Mutating a minibinder against a YdhG-like domain-containing protein

The target is a YdhG-like domain-containing protein: MAAPKTRPTNQDVTAFLDGVEPPRRRVEGHALRALMERVTQQPGVMWGPTMVGFGSTLYTNTLGTHTWFDVGFSPRKPAMTIYGVHNGYEPVNPLLTQLGPHTTGKSCLYVNRLEDIDLDVLERLISDAWKSVNG

The starting binder, which is the first reference: SKEKEAAEAERSKLADEAKEIIKEAENLVAKEIDRLGKKYGEDTKKRLQRIAHREFQQLSAKIEDQLDNLVDKKHKNGFFSEENISQ

Every structure and effect on binding described here is predicted by computation, not measured.

Problem. How does the binder fare with N27A/Q57M, in helices 1 and 2 respectively?

Solution. Predicted binding is reduced. Binder N27 only grazes target K106, whereas Q57 hydrogen-bonds to target W68 and the S107 backbone. Methionine fills the same space without those bonds, making it the likelier cause.

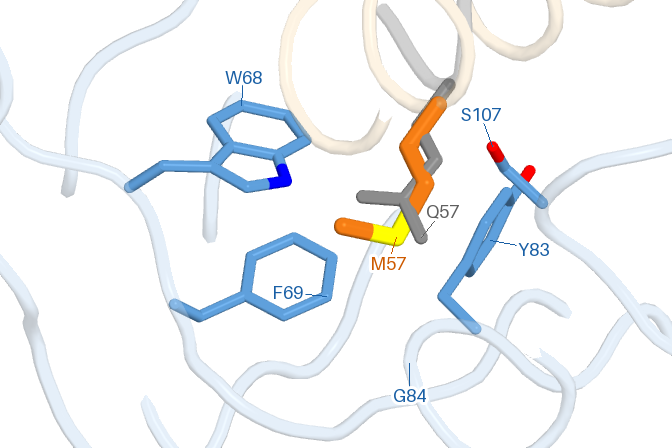
Q57M, with the old side chain gray, the new one orange, and target W68, Y83, G84 and S107 blue. Each close-up shows one of several predicted models, with close polar atoms joined by dashes; the discussion ignores those that don't recur across predictions.

Problem. What follows from Q57Y/Q58N, side by side in helix 2?

Solution. The candidate is far inferior by the score. The two glutamines hydrogen-bond to target W68, S107, T6 and Y59. A bulky ring and a shorter amide may disrupt this network, but the candidate cannot be placed reliably enough to tell.

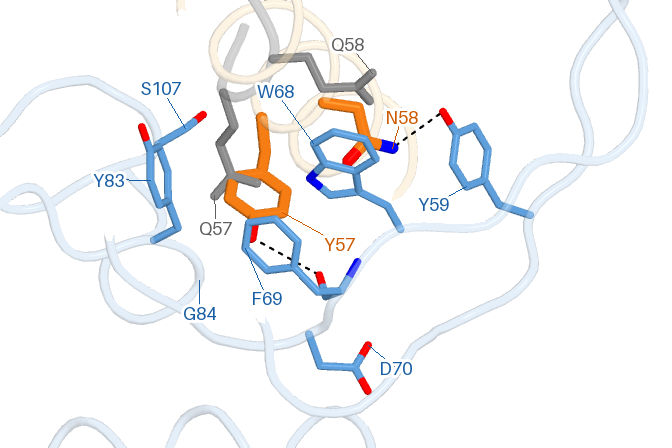
Q57Y/Q58N with target Y59, W68, Y83 and S107.

Problem. What does E64F do in helix 2?

Solution. It is expected to enhance affinity, and this candidate becomes the reference. Glutamate lies against target R76 without forming a salt bridge. Phenylalanine keeps that contact and also reaches target Y110, suggesting that a ring suits the surface between an arginine and a tyrosine.

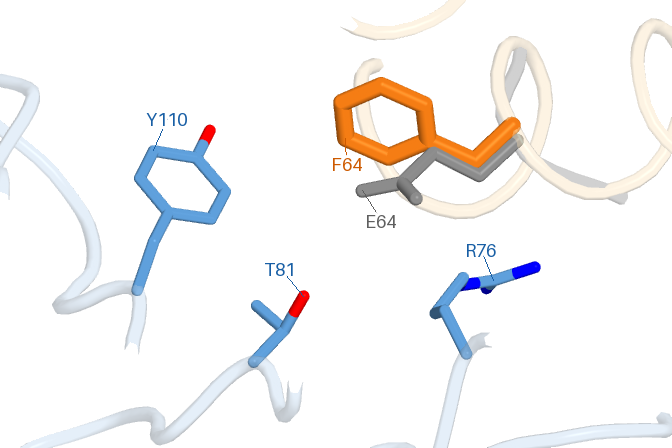
E64F with target R76, T81 and Y110.

Problem. Does adding a negative charge to helix 1 through N27D matter?

Solution. Predicted binding is essentially unchanged, so the reference stays. Like asparagine, aspartate merely brushes target K106, and no salt bridge forms between them.

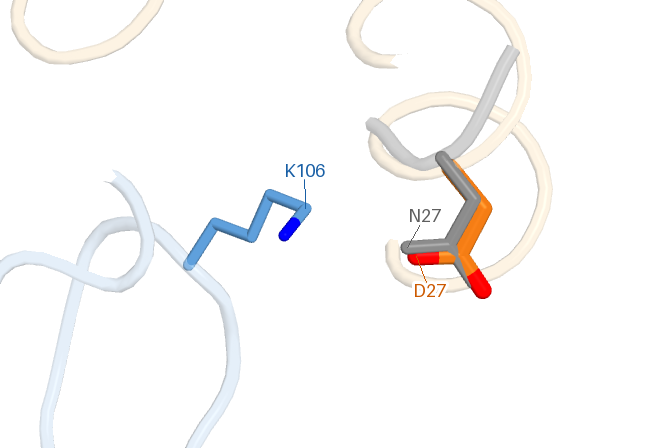
N27D beside target K106.

Problem. How does K19Y/K62N, spanning both helices, compare?

Solution. The modelled interface deteriorates. Binder Y19 still meets target Y110, but binder F64 no longer does. Binder N62 also lacks the lysine's hydrogen bond to the target P4 backbone. Either loss could contribute.

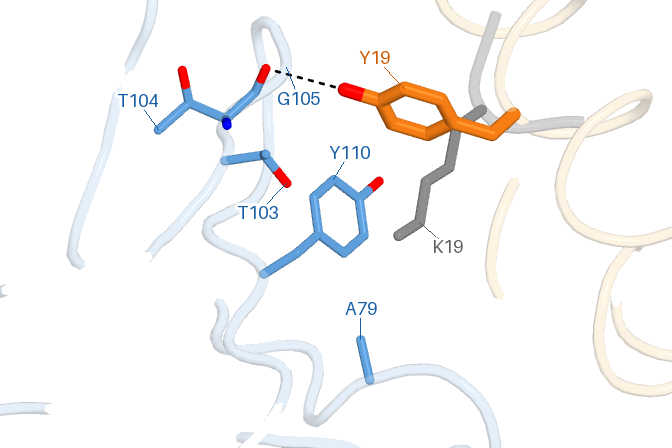
K19Y with target T103, T104 and Y110.

Problem. What happens with E55I/Q57M in helix 2?

Solution. Predicted binding is sharply reduced, and the candidate's position is uncertain. In the reference, binder E55 forms a salt bridge with target K5 and hydrogen bonds with target Y59 and N61. Nonpolar side chains can replace neither these bonds nor those of binder Q57, which probably explains the drop.

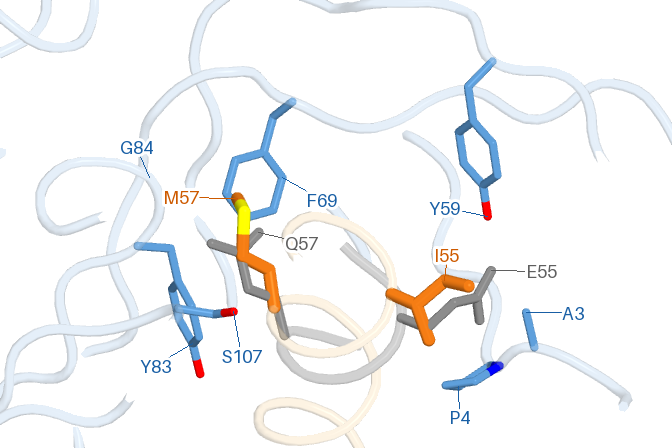
E55I/Q57M with target P4, Y59, Y83 and S107.

Problem. What is the effect of R54I/H75Y in helix 2?

Solution. The modelled interface improves, and both mutations enter the reference. Binder I54 rests against target Y59 and W68, as arginine does, while position 75 makes no lasting contact with either residue in place. A compact hydrophobic group plausibly suits those aromatics better than a charged one, though neither mutation is tested alone.

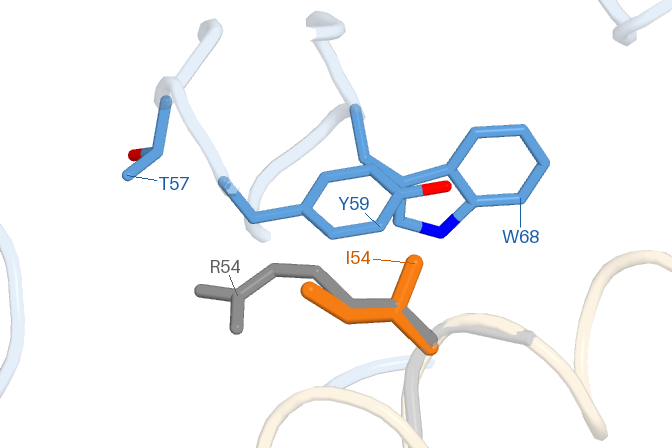
R54I with target T57, Y59 and W68.

Problem. How does the binder respond to R11L/E26F in helix 1?

Solution. The pair is expected to reduce affinity greatly. Binder L11 loses the arginine's contacts with target K77 and P78. Binder F26 reaches target G88 and Y89 but gives up hydrogen bonds to target K106 and S107. The binder shifts, perhaps because these anchors are gone.

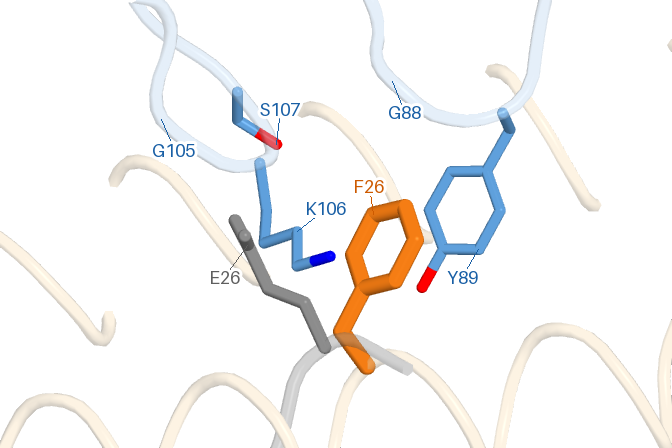
E26F with target G88, Y89, K106 and S107.

Problem. What comes of R11W/F56T, one in each helix?

Solution. The candidate is inferior by the score. Binder W11 retains contact with target K77 and P78, and binder T56 meets target S107, so local contacts explain little. The cost may lie elsewhere, as binder E26 and E55 lose hydrogen bonds to the target S107 backbone and Y59, respectively.

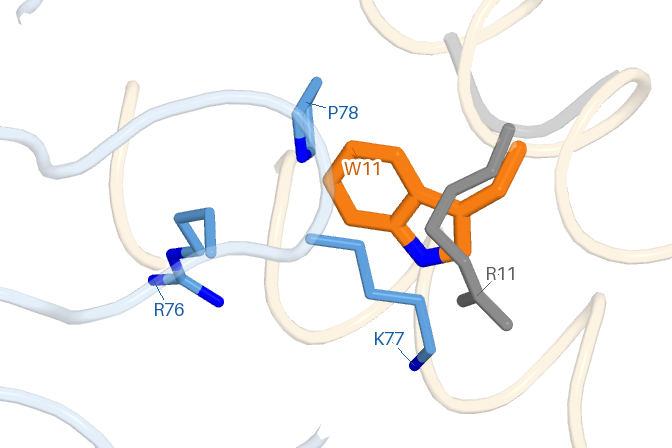
R11W with target R76, K77 and P78.

Problem. What does H53F change in helix 2?

Solution. Predicted binding stays about level, and the mutation is not kept. Phenylalanine preserves the contacts with target N87, Y89 and S107 and adds G84, perhaps offsetting a lost hydrogen bond to the target K106 backbone.

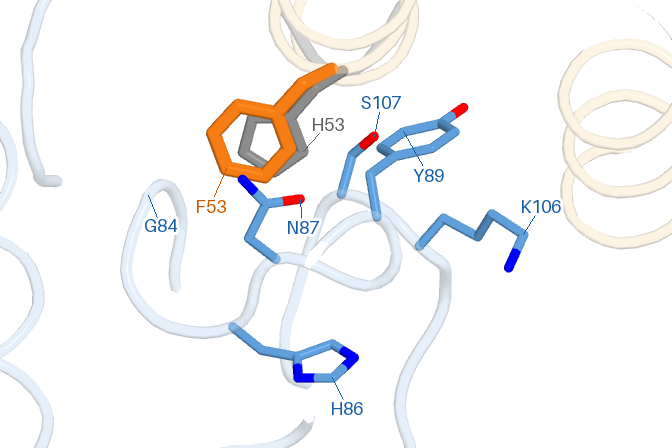
H53F with target G84, N87, Y89 and S107.

Problem. Where does K19E/K46H, across both helices, stand?

Solution. It is expected to reduce affinity. Binder E19 stays against target Y110 and gains a hydrogen bond to target T103, while position 46 remains out of contact. The binder A61 backbone, however, loses its bond to target R76, which may outweigh the gain.

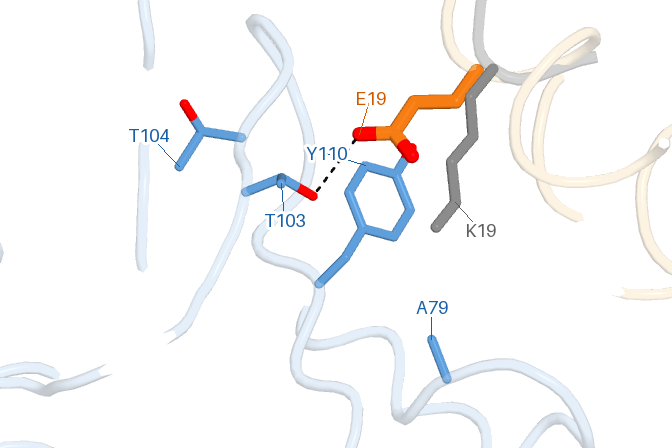
K19E with target T103 and Y110.

Problem. What results from Q58Y/D65S in helix 2?

Solution. The modelled interface deteriorates. Binder Y58 touches target P4 and W68 but lacks the hydrogen bond to the target T6 backbone. Binder S65, small and neutral, loses aspartate's hydrogen bond to target T50 and salt bridge with target R76. Both mutations plausibly share the blame.

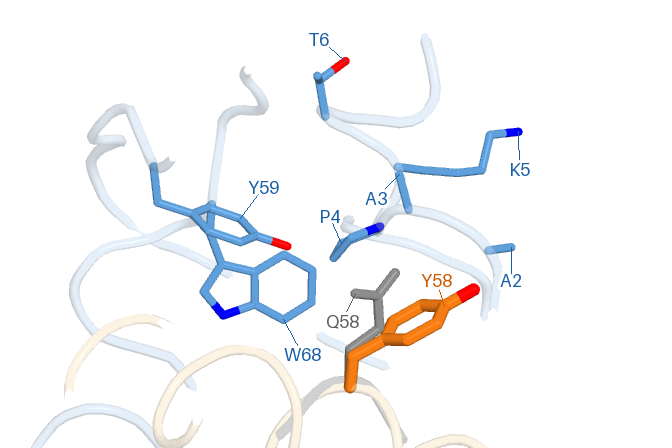
Q58Y with target P4, T6 and W68.

Problem. How does A30Y/H53Y, a tyrosine in each helix, perform?

Solution. It is roughly equal by the score, leaving the reference in place. Binder Y30 adds contact with target Y89, and binder Y53 hydrogen-bonds to the target backbone at G84 and H86 instead of K106. The added contacts bring no evident benefit.

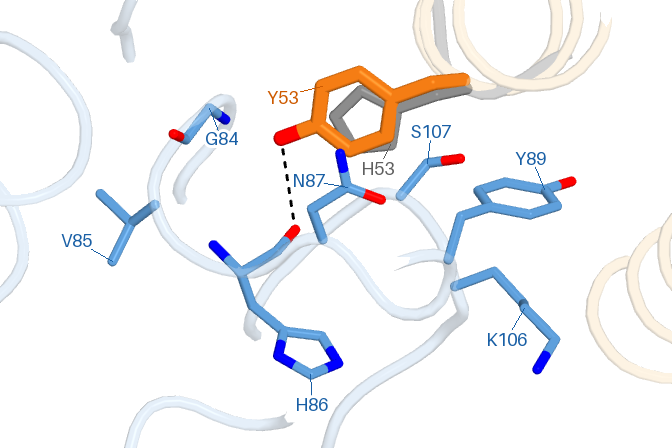
H53Y with target G84, H86, N87 and Y89.

Problem. What do the helix 2 mutations A52V/D65P do?

Solution. Predicted binding is greatly reduced. Binder V52 keeps alanine's contact with target Y89. Binder P65 still touches target T50 but loses the hydrogen bond there and the salt bridge with target R76. Proline can also distort a helix, making it the stronger suspect.

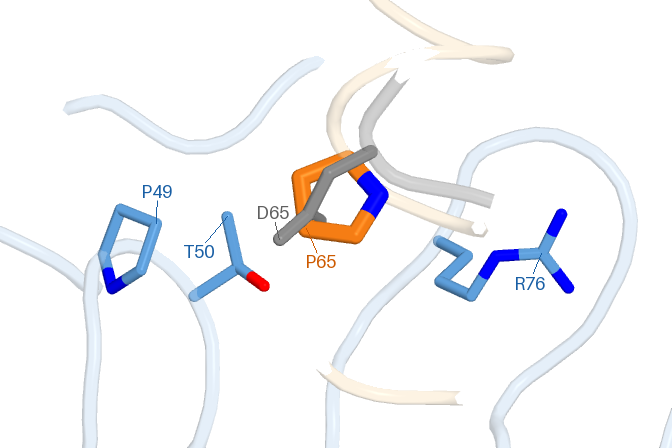
D65P with target P49, T50 and R76.

Problem. How does V29R in helix 1 compare?

Solution. Affinity is expected to stay much the same, and the reference holds. Valine and arginine both only skim target Y89, suggesting a peripheral position.

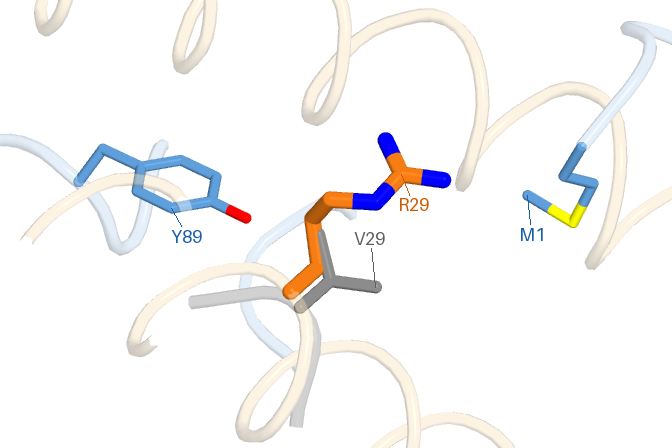
V29R with target M1 and Y89.

Problem. What happens when the helices carry N27D/H53S?

Solution. Predicted binding is reduced. Binder S53 hardly reaches target Y89 and S107, and loses histidine's hydrogen bonds and its contact with target N87. Since N27D alone makes little difference on an earlier reference, and F53 and Y53 are tolerated, the missing ring is the likely cause.

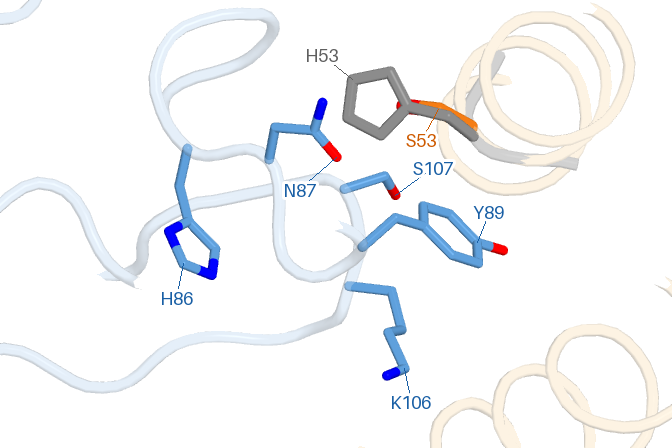
H53S with target N87, Y89 and S107.

Problem. What is the outcome of K39I/S60A, in helices 1 and 2?

Solution. Predicted binding is improved, and the candidate becomes the reference. Binder A60 lightly touches target C108, where serine has no stable contact, and position 39 stays off the interface. Binder H53 switches its hydrogen bond from target K106 to H86, while binder E55 and Q57 lose bonds to target Y59 and S107. These contacts do not explain the gain, though alanine's preference for helices may contribute.

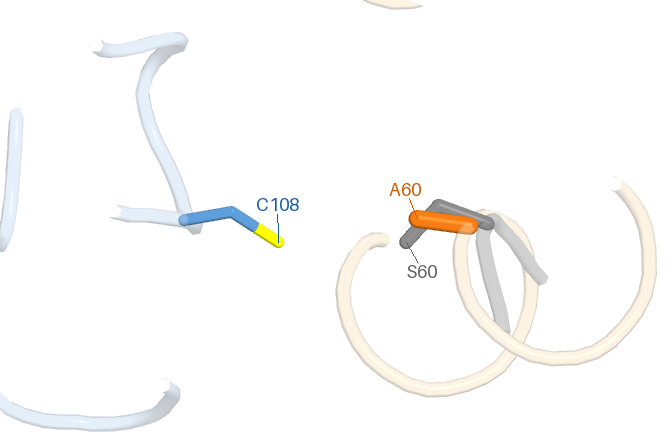
S60A beside target C108.

Problem. How does D68I/D72W, further along helix 2, fare?

Solution. It is far inferior by the score, with no dependable placement on the target. In the reference, binder D68 forms a salt bridge with target R76, and binder D72 grazes target K77. Hydrophobic replacements probably suit this basic patch poorly.

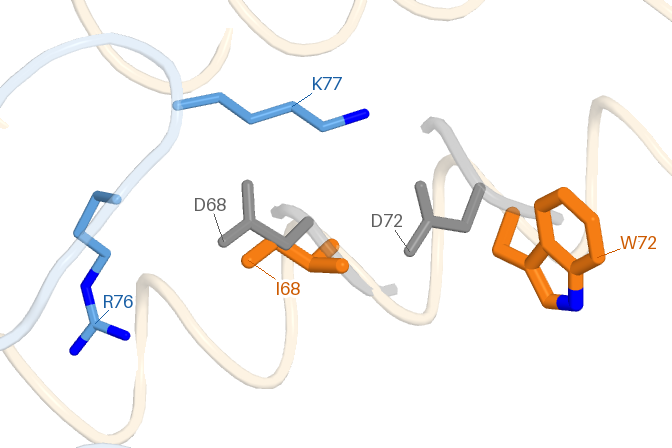
D68I/D72W with target R76 and K77.

Problem. What does N27D alone do in helix 1 of the present reference?

Solution. Predicted binding is about the same, so the mutation is not retained. Either side chain has only marginal contact with target K106.

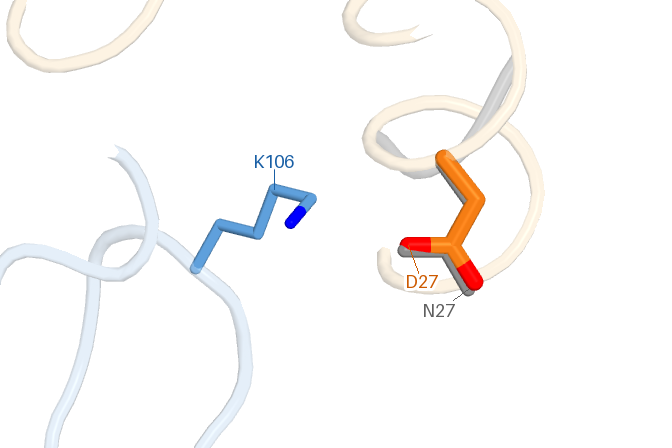
N27D next to target K106.

The best design carries K39I/R54I/S60A/E64F/H75Y and is far superior to the start by the score, with a confidently modelled interface.

Its sequence: SKEKEAAEAERSKLADEAKEIIKEAENLVAKEIDRLGKIYGEDTKKRLQRIAHIEFQQLAAKIFDQLDNLVDKKYKNGFFSEENISQ

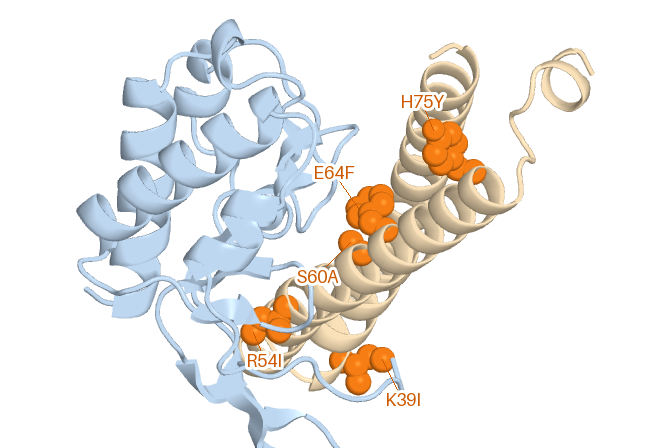
The whole final complex, with the target pale blue, the binder pale orange and the mutated side chains as orange spheres.

Against this target, the predictions favor a polar network flanked by hydrophobic contacts. Binder E26 and Q57 supply hydrogen bonds around target K106, S107 and W68, while binder E55 and Q58 engage target K5, N61 and Y59. Binder D65 and D68 offer acids to target R76. Much of this evidence comes from paired mutations, so individual contributions remain uncertain.

Around that network, the predictions favor a ring at binder position 53, an aromatic at 64 against target R76 and Y110, and probably a compact hydrophobe at 54 and alanine at 60. The substitutions tried at binder positions 27 and 29 seem to matter little, while R11 and K19 appear best retained. The predictions argue against trading the polar anchors for nonpolar or bulky groups, shrinking position 53 to serine, or placing proline at 65.